Side-chain swaps in a minibinder against Rpo11

The target was DNA-directed RNA polymerase subunit Rpo11 from Thermoplasmata, or possibly one domain of it.

Target sequence: MEIVVKKNTKKEIEFEVIDENTILNPLKQKLLTNKDVEYAEWSIDHPLLSNPTFYVRVKKGGAKEAVKKAIEELKKEIDTLRKKMEE

Starting binder sequence: SLEKILYFMLVAIVLGEDKEFEDFIKELKKSLKEGKSLKKYASKKDKDGNLIIWEREIKYDGETYFVEIILKDGKLYLVIKDENGNVEFRLRLN

This is the structural model for those sequences.
């Protein structure tokens, strides 16, 4: 998976995802459960010629911190599921 | 796997929070914009001939991976590769 950051400010993050997009919907859904997140979405400007672009904007705190928190929560949920399957 | 992708993303984020690492990346970007060679930073080259400027070892699920800064085609990347040199994760830095 390759990531190209397009925008990285306190309140906004935008990045392109290349070759592997399995993260896009899980990350969007997790971010939307966060009250500090104003908007989270991904889109493809041209389905045949472009890669997905993920965008997030927060109304409180930092966008980087919101993304980090979302990733940590997703990882914890998957770790829990994996542990149950091994039992 | 999604879990491994999430872990590698966390590694990249935590590394980006390190001030010394951030200052080093800024120095590299400045040198590139000034048209300067980055060979003085490189310890070695990867299998494709790209400069490896920075490298650290990490572990995931009992396996060894390498986190590197490389220069490829005039662009800086943070890569995470397995022991065989296969790139599992790549982040463009400039």
């Amino acid at each position: 998976m390759e990531i190209v950051v397009k925008k990285n400010t306190k309140k906004e993050i935008e990045f392109e995802v290349i070759d592997e997009n399995t993260i896009l919907n899980p990350l969007k859904q997790k971010l939307l459960t966060n009250k500090d997140v104003e908007y989270a979405e991904w889109s493809i400007d041209h389905p045949l010629l472009s890669n997905p672009t993920f965008y997030v904007r927060v109304k409180k705190g930092g966008a980087k911190e919101a993304v980090k928190k979302a990733i940590e929560e997703l990882k914890k949920e998957i770790d829990t599921l994996r542990k149950k399957m091994e039992e | 796997s999604l879990e491994k992708i999430l872990y590698f993303m966390l590694v990249a984020i935590v590394l980006g929070e390190d001030k010394e690492f951030e200052d080093f990346i800024k120095e590299l970007k400045k040198s590139l914009k000034e048209g300067k060679s980055l060979k003085k930073y490189a310890s070695k080259k990867d299998k494709d001939g790209n400069l490896i400027i920075w490298e650290r070892e990490i572990k995931y699920d009992g396996e060894t991976y390498f986190v590197e800064i490389i220069l490829k085609d005039g662009k800086l990347y943070l890569v995470i590769k397995d022991e065989n040199g296969n790139v599992e994760f790549r982040l463009r830095l400039n």

All structures and outcomes here were computed, and none was checked by experiment.

Trial 1 made the swaps L10Y and I13D in the binder's first helix, a pair predicted to destabilize the complex severely. L10 had rested against the target's I71 and E72, and I13 against its K68. The variant could not be placed on the target with confidence, so its contacts are unknown. A tyrosine may have been too large at position 10, or a short, charged aspartate a poor substitute for a hydrophobic group at 13. The starting sequence remained the working design.

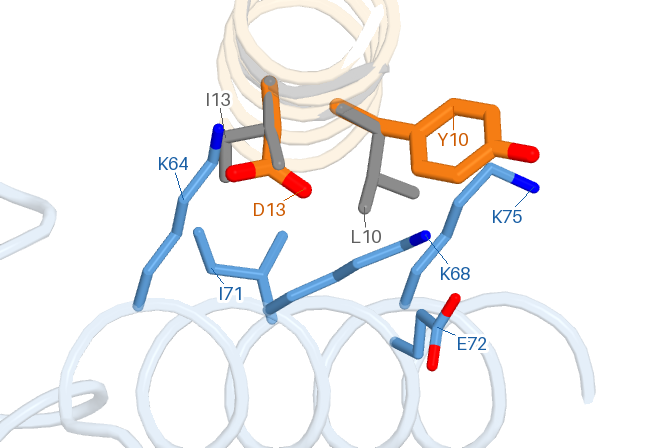
I13D and L10Y, with the variant laid onto the earlier design's pose near target K64, K68, I71, E72 and K75; old side chains are gray, new ones orange and target residues blue. These views use one predicted model apiece and draw its polar contacts as dashes; the text counts only contacts that most of the models share.

Trial 2 combined I13Y with R92W and was computed to be highly unfavorable. Besides I13's contact with target K68, this involved the binder's fifth strand, where R92 made a backbone hydrogen bond to target I3, lay against V4 and sat near the like charge of K6. No reliable pose emerged. Any benefit from removing that like charge was perhaps outweighed by the bulk of the aromatic rings, and neither swap was kept.

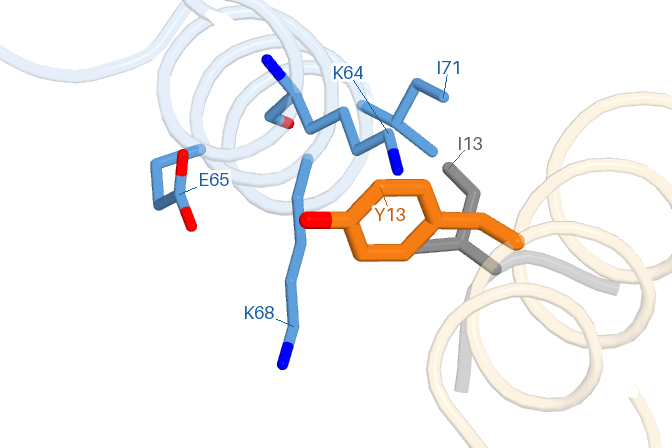
I13Y beside target K64, E65, K68 and I71.

In trial 3, E3L, L6Y and Y77E together were predicted to be strongly destabilizing. The binder's E3 had formed a salt bridge with target R82, its L6 had nestled among target I23, I71, L74 and K75, and its Y77, on the fourth strand, had only grazed target E2. The variant had no dependable pose and was dropped. Crowding a hydrophobic site with tyrosine is one plausible cause, and losing the salt bridge is another.

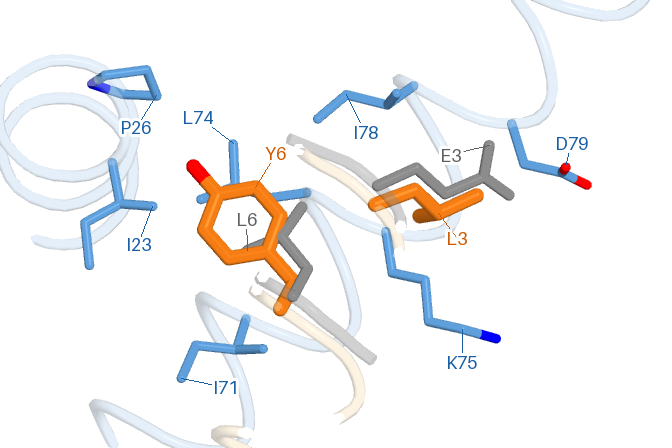
L6Y and E3L with target I23, P26, I71, L74, K75, I78 and D79.

Trial 4 introduced G16M and E17M into the first helix, and the result was computed to be favorable. E17 had formed a salt bridge with target K68, whereas M17 spread across target K64, E65 and K68. M16 only brushed target V5 and N8, and the binder's V14 gained a contact with K68. Lysine has a long hydrocarbon stem beneath its charge, so covering these stems with a flexible methionine may have been worth more than an exposed ion pair. Replacing glycine could also have steadied the helix. Both swaps entered the working design.

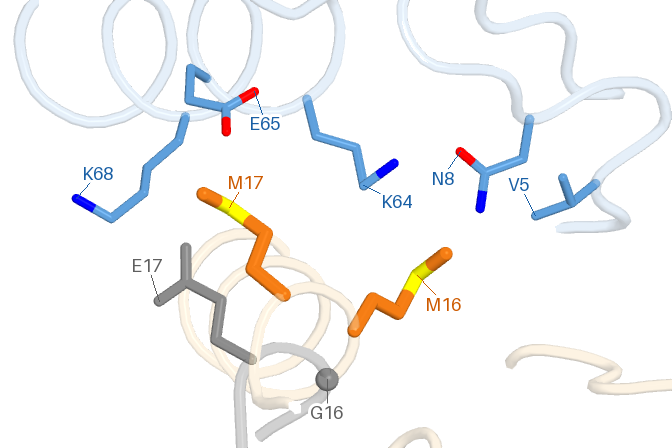
E17M and G16M near target V5, N8, K64, E65 and K68.

Trial 5, E88L, left the predicted stability of the complex essentially unchanged. Glutamate and leucine at this fifth-strand position made the same backbone hydrogen bond to target M1. Such a bond uses main-chain atoms, which probably explains why the side chain mattered so little. The working design kept E88.

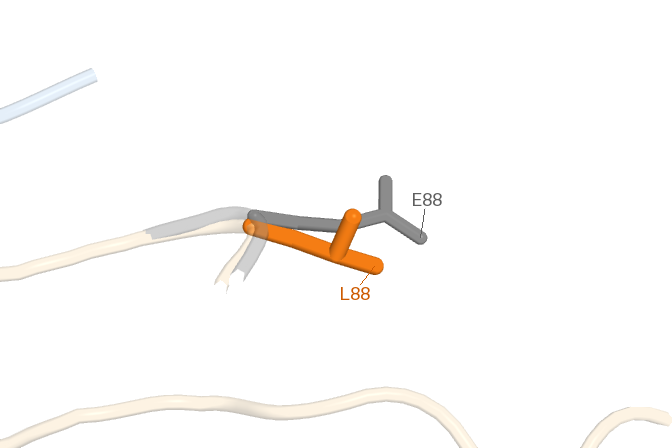
E88L, with no target residue close enough to be drawn.

Trial 6 tested L91V, which was predicted to stabilize the complex. Both side chains lay against target I3, so the contacts alone do not explain the gain. Valine branches at its beta carbon and tends to favor strands, and it may have helped the fifth strand hold its shape alongside the target's. V91 was carried forward.

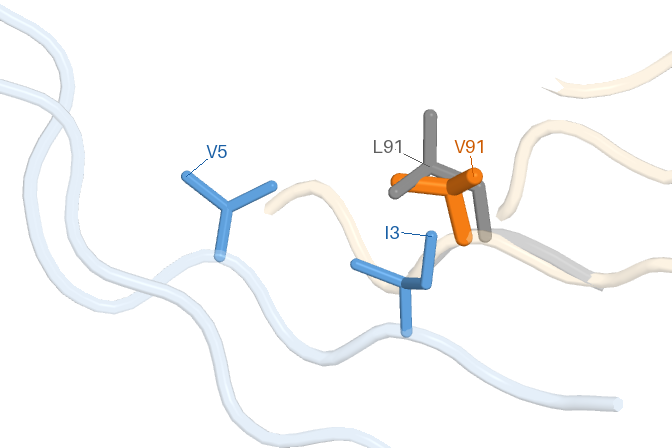
L91V next to target I3 and V5.

The swaps of trial 7, I13G and M17S, were computed to be very unfavorable. In the working design, I13 touched target K64 and K68, and M17 covered those two lysines along with E65. The variant could not be positioned reliably. Glycine and serine would offer little nonpolar surface to this patch, and glycine also tends to loosen a helix. Both were discarded.

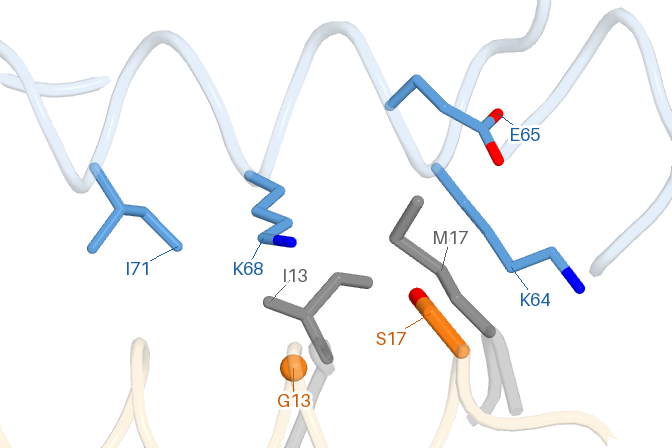
M17S and I13G facing target K64, E65, K68 and I71.

Trial 8 paired M16T with F89K, and a large destabilization was predicted. M16 had only skimmed the target, while F89, on the fifth strand, had pressed against target M1 and I3. With no trustworthy pose, the cause is uncertain. A charged lysine would be a poor partner for those two nonpolar side chains, though threonine may also have weakened the helix. The working design stayed as it was.

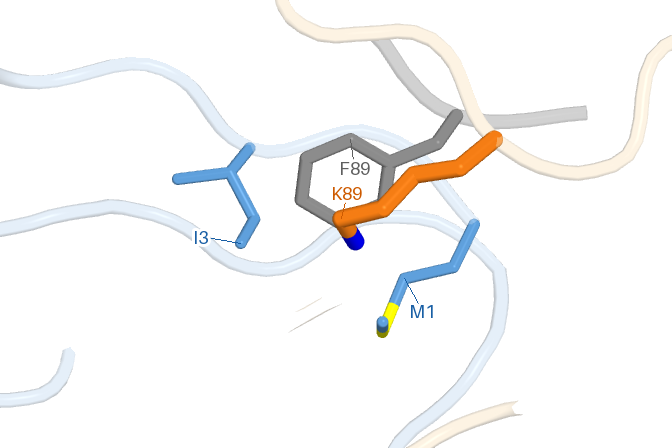
F89K beside target M1 and I3.

For trial 9, I13F and R90A, the computed effect was strongly unfavorable. The binder's F13 kept contact with target K64, left K68 and reached the target's own I13, F15 and V67. A90 preserved the backbone hydrogen bonds to target M1 and I3 but lost arginine's salt bridge with E2. Meanwhile, the binder's M9 and F89 both lost hold of target I3. The ring may have wedged the surfaces apart, so that new contacts came at the expense of established ones, but the missing salt bridge could also account for the result. The pair was rejected.

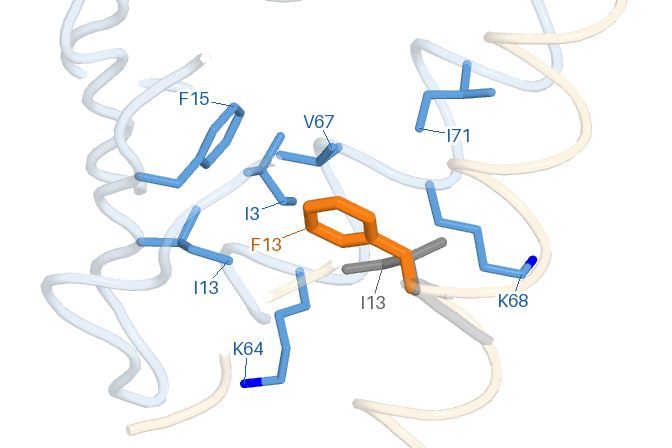
Binder I13F among target I3, I13, F15, K64, V67, K68 and I71.

Trial 10 made E3I and M17E, which were predicted to destabilize the complex greatly. Isoleucine at position 3 lay against target K75, I78 and D79. It removed the like charge near D79 but gave up the salt bridge to R82. Glutamate at 17 made only glancing contact with the patch methionine had covered. Between these positions, the binder's M9, L10 and I13 lost contact with target I3, K75 and K64, respectively. Changing both ends of the binding face seems to have unseated the helix, and neither swap was retained.

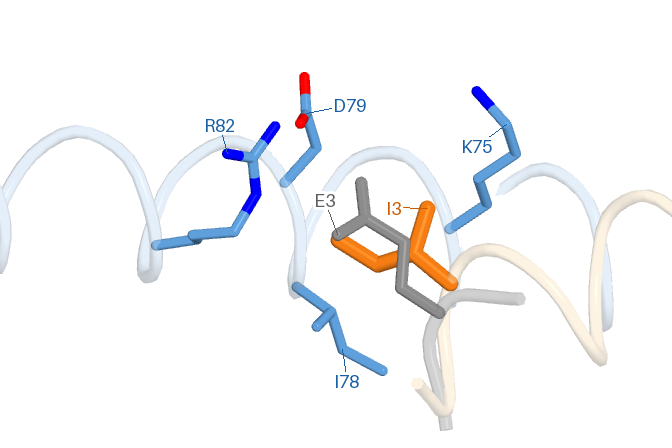
E3I near target K75, I78, D79 and R82.

V14K, in trial 11, was computed to be about neutral. Lysine rested against target K68 just as valine had, presumably through its hydrocarbon stem, with its charge free to point away. V14 remained in the working design.

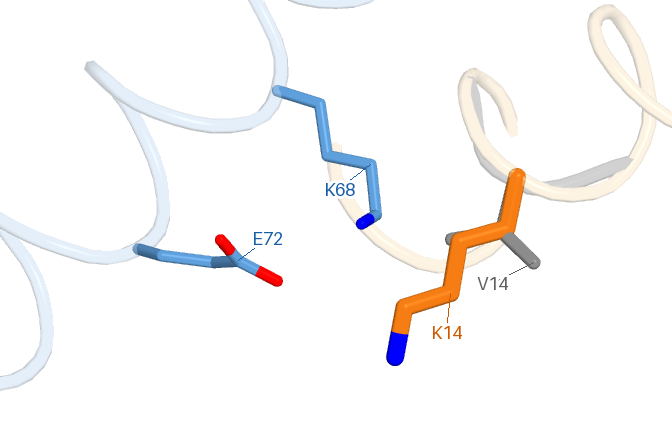
V14K with target K68 and E72.

Trial 12 brought together E88F and R90Q and was computed to be deeply unfavorable. Both positions had made backbone hydrogen bonds to the target's first strand, and R90 had also paired with target E2. No pose could be trusted, and the variant was set aside. Since position 88 had tolerated leucine, suspicion falls on the loss of R90's positive charge, shared with trial 9. Still, R90 was never changed alone, and phenylalanine at 88 may have brought its own problems.

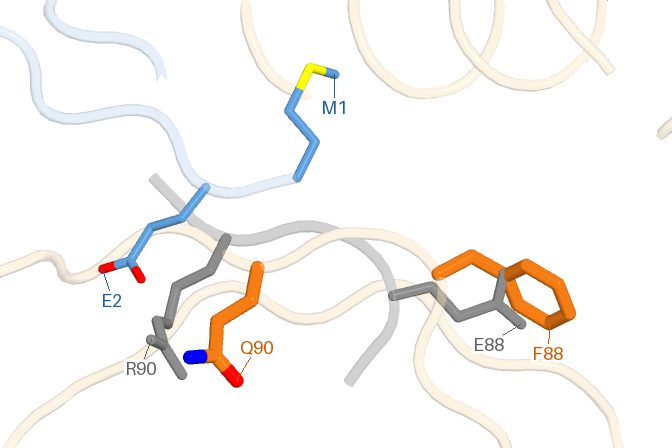
R90Q and E88F near target M1 and E2.

Trial 13 tried E55Q, with no appreciable change in predicted stability. Neither residue, on the binder's second strand, made steady contact with the target, so removing the charge apparently had little to affect. The swap was not adopted.

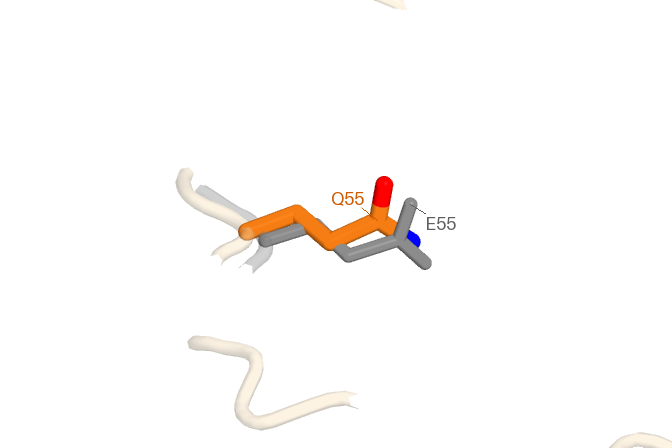
E55Q, with no target residue near enough to be drawn.

In trial 14, M16L with M17S was predicted to be heavily destabilizing. L16 had no lasting contact with the target, and S17 only grazed target K64. Further along the helix, M9 lost target I3, and L10 lost target I71 and K75. Alongside trials 7 and 10, this suggests that a long nonpolar side chain at 17 helped seat the whole helix, although each of those trials included a second swap. Both methionines stayed.

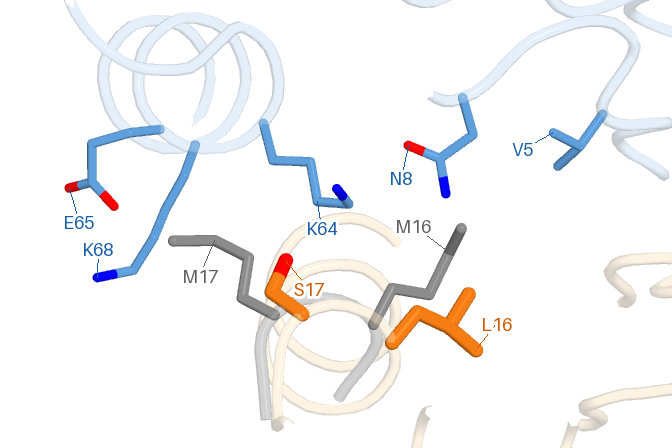
M17S and M16L with target V5, N8, K64, E65 and K68.

Trial 15 consisted of I5L and F89S and was computed to be unfavorable. In the first helix, L5 kept isoleucine's contacts with target M1 and E20 but not with I23. S89 scarcely reached target M1 and no longer covered I3. The binder's M9 gained a contact with M1, apparently too little to compensate. As in trial 8, the result fits a need for a large nonpolar group at 89, without isolating it. Neither swap was kept.

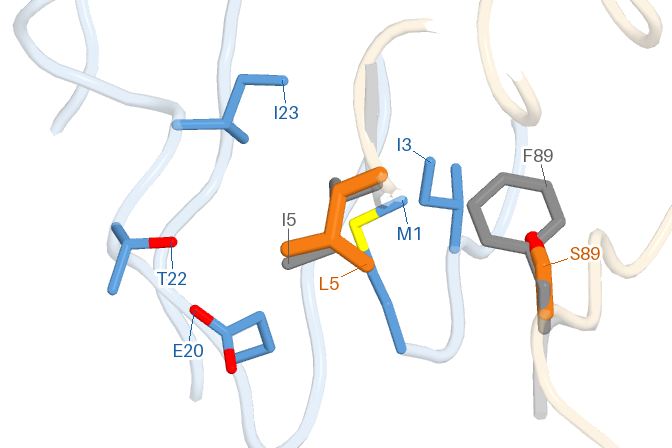
I5L and F89S around target M1, I3, E20, T22 and I23.

Trial 16 made three swaps, D23N, V67A and I69L, that together were predicted to stabilize the complex. Position 23 lay in the binder's second helix, and 67 and 69 in its third strand. None touched the target steadily before or after, so the contacts offer no explanation. An adjustment within the binder's own fold is possible. All three joined the working design.

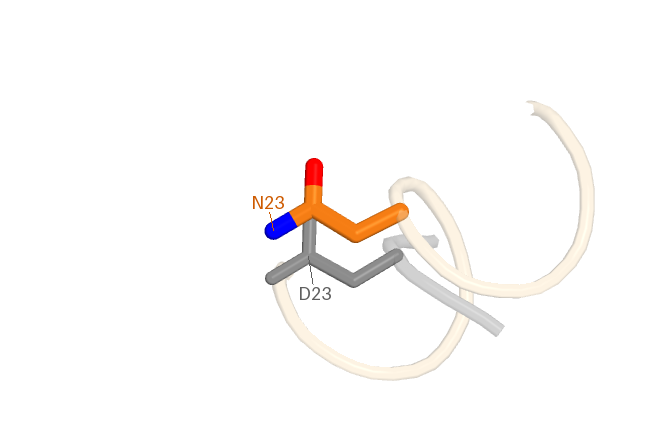
D23N, with no target residue close enough to be drawn.

The computed effect of L51P in trial 17 was negligible. This second-strand position had no steady target contact with either residue. Proline lacks a backbone NH and often disrupts strands, but it seemed to be tolerated here. L51 was retained.

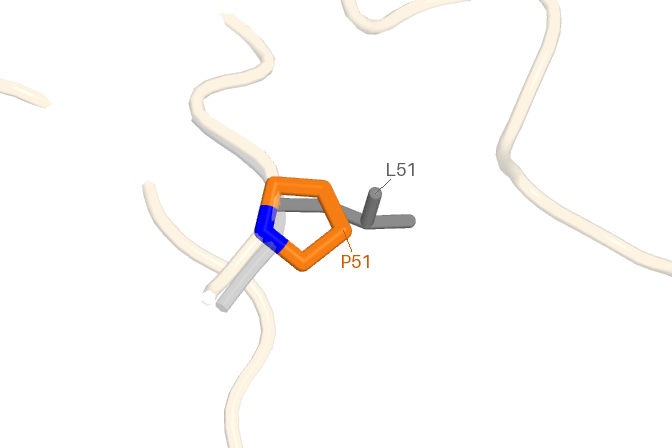
L51P, with no target residue near enough to be drawn.

Trial 18 put M9Y and L10F into the first helix, and the pair was predicted to destabilize the complex. Y9 kept target I3 and I23 but traded I71 for F15. F10 kept target I71 and E72 but traded K75 for K68. The binder's I13 gained target V67, while its L2 lost target I23. The rigid rings probably shifted the helix from the fit that methionine and leucine allowed, and both were dropped.

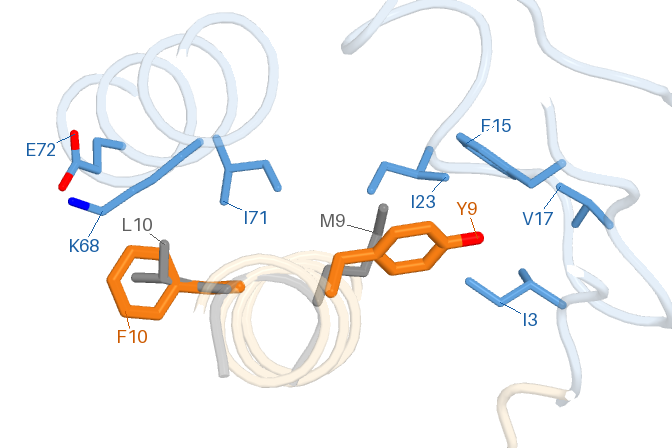
M9Y and L10F among target I3, F15, V17, I23, K68, I71 and E72.

Trial 19 combined V14K with I53F and was computed to be favorable. K14 lay against target K68 as valine had, and position 53, on the second strand, had no steady target contact either way. V14K alone had been neutral, which points toward I53F or the combination, though the working design had changed since that test. The contacts do not reveal the cause. Both swaps were kept.

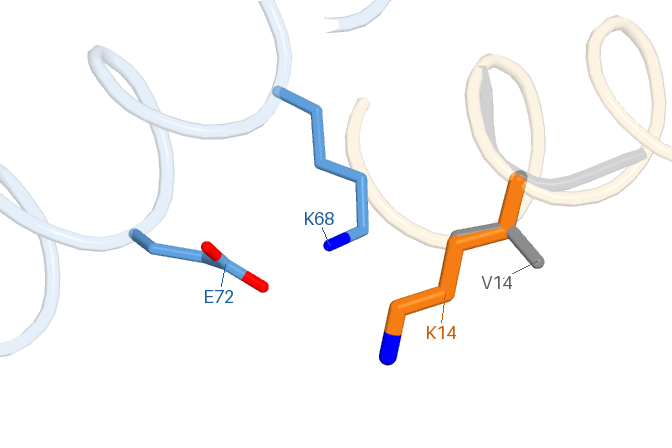
V14K beside target K68 and E72.

This variant was the best design overall, carrying V14K, G16M, E17M, D23N, I53F, V67A, I69L and L91V. Its modelled interface was confident, and it was computed to be far more favorable than the start.

Final binder sequence: SLEKILYFMLVAIKLMMDKEFENFIKELKKSLKEGKSLKKYASKKDKDGNLIFWEREIKYDGETYFAELILKDGKLYLVIKDENGNVEFRVRLN

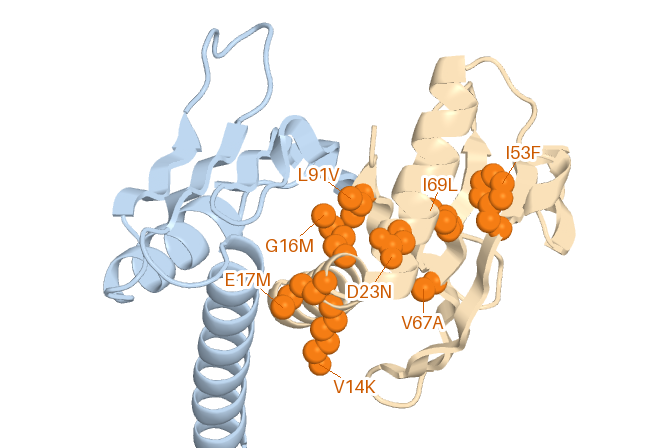
The whole final complex, with the target pale blue, the binder pale orange and side chains that differ from the start shown as orange spheres.

Against this target, the predictions favor a helix and a strand working together. On the binder's helix, they favor aliphatic side chains at L2, I5, L6, M9, L10 and I13, covering the target's M1, I3, I23, I71, L74 and I78 and the stems of nearby lysines. At one end, they favor an acidic E3 facing target R82. At the other, they favor a long nonpolar M17 across target K64, E65 and K68.

On the strand, the predictions favor backbone hydrogen bonds from R90 and R92 to target M1, I3 and V5, a large hydrophobic F89 over M1 and I3, a positive R90 opposite E2, and valine over leucine at 91. Positions 14 and 88 appeared more forgiving, and swaps away from the interface could also help.

Variants fared worse in the predictions when they put aromatic rings at binder positions 6, 9, 10 or 13, glycine or aspartate at 13, or small or charged residues at 17 or 89, or when they removed the charge at 3 or 90. All of these changes came with other swaps, so they are patterns to avoid whose individual costs remain uncertain.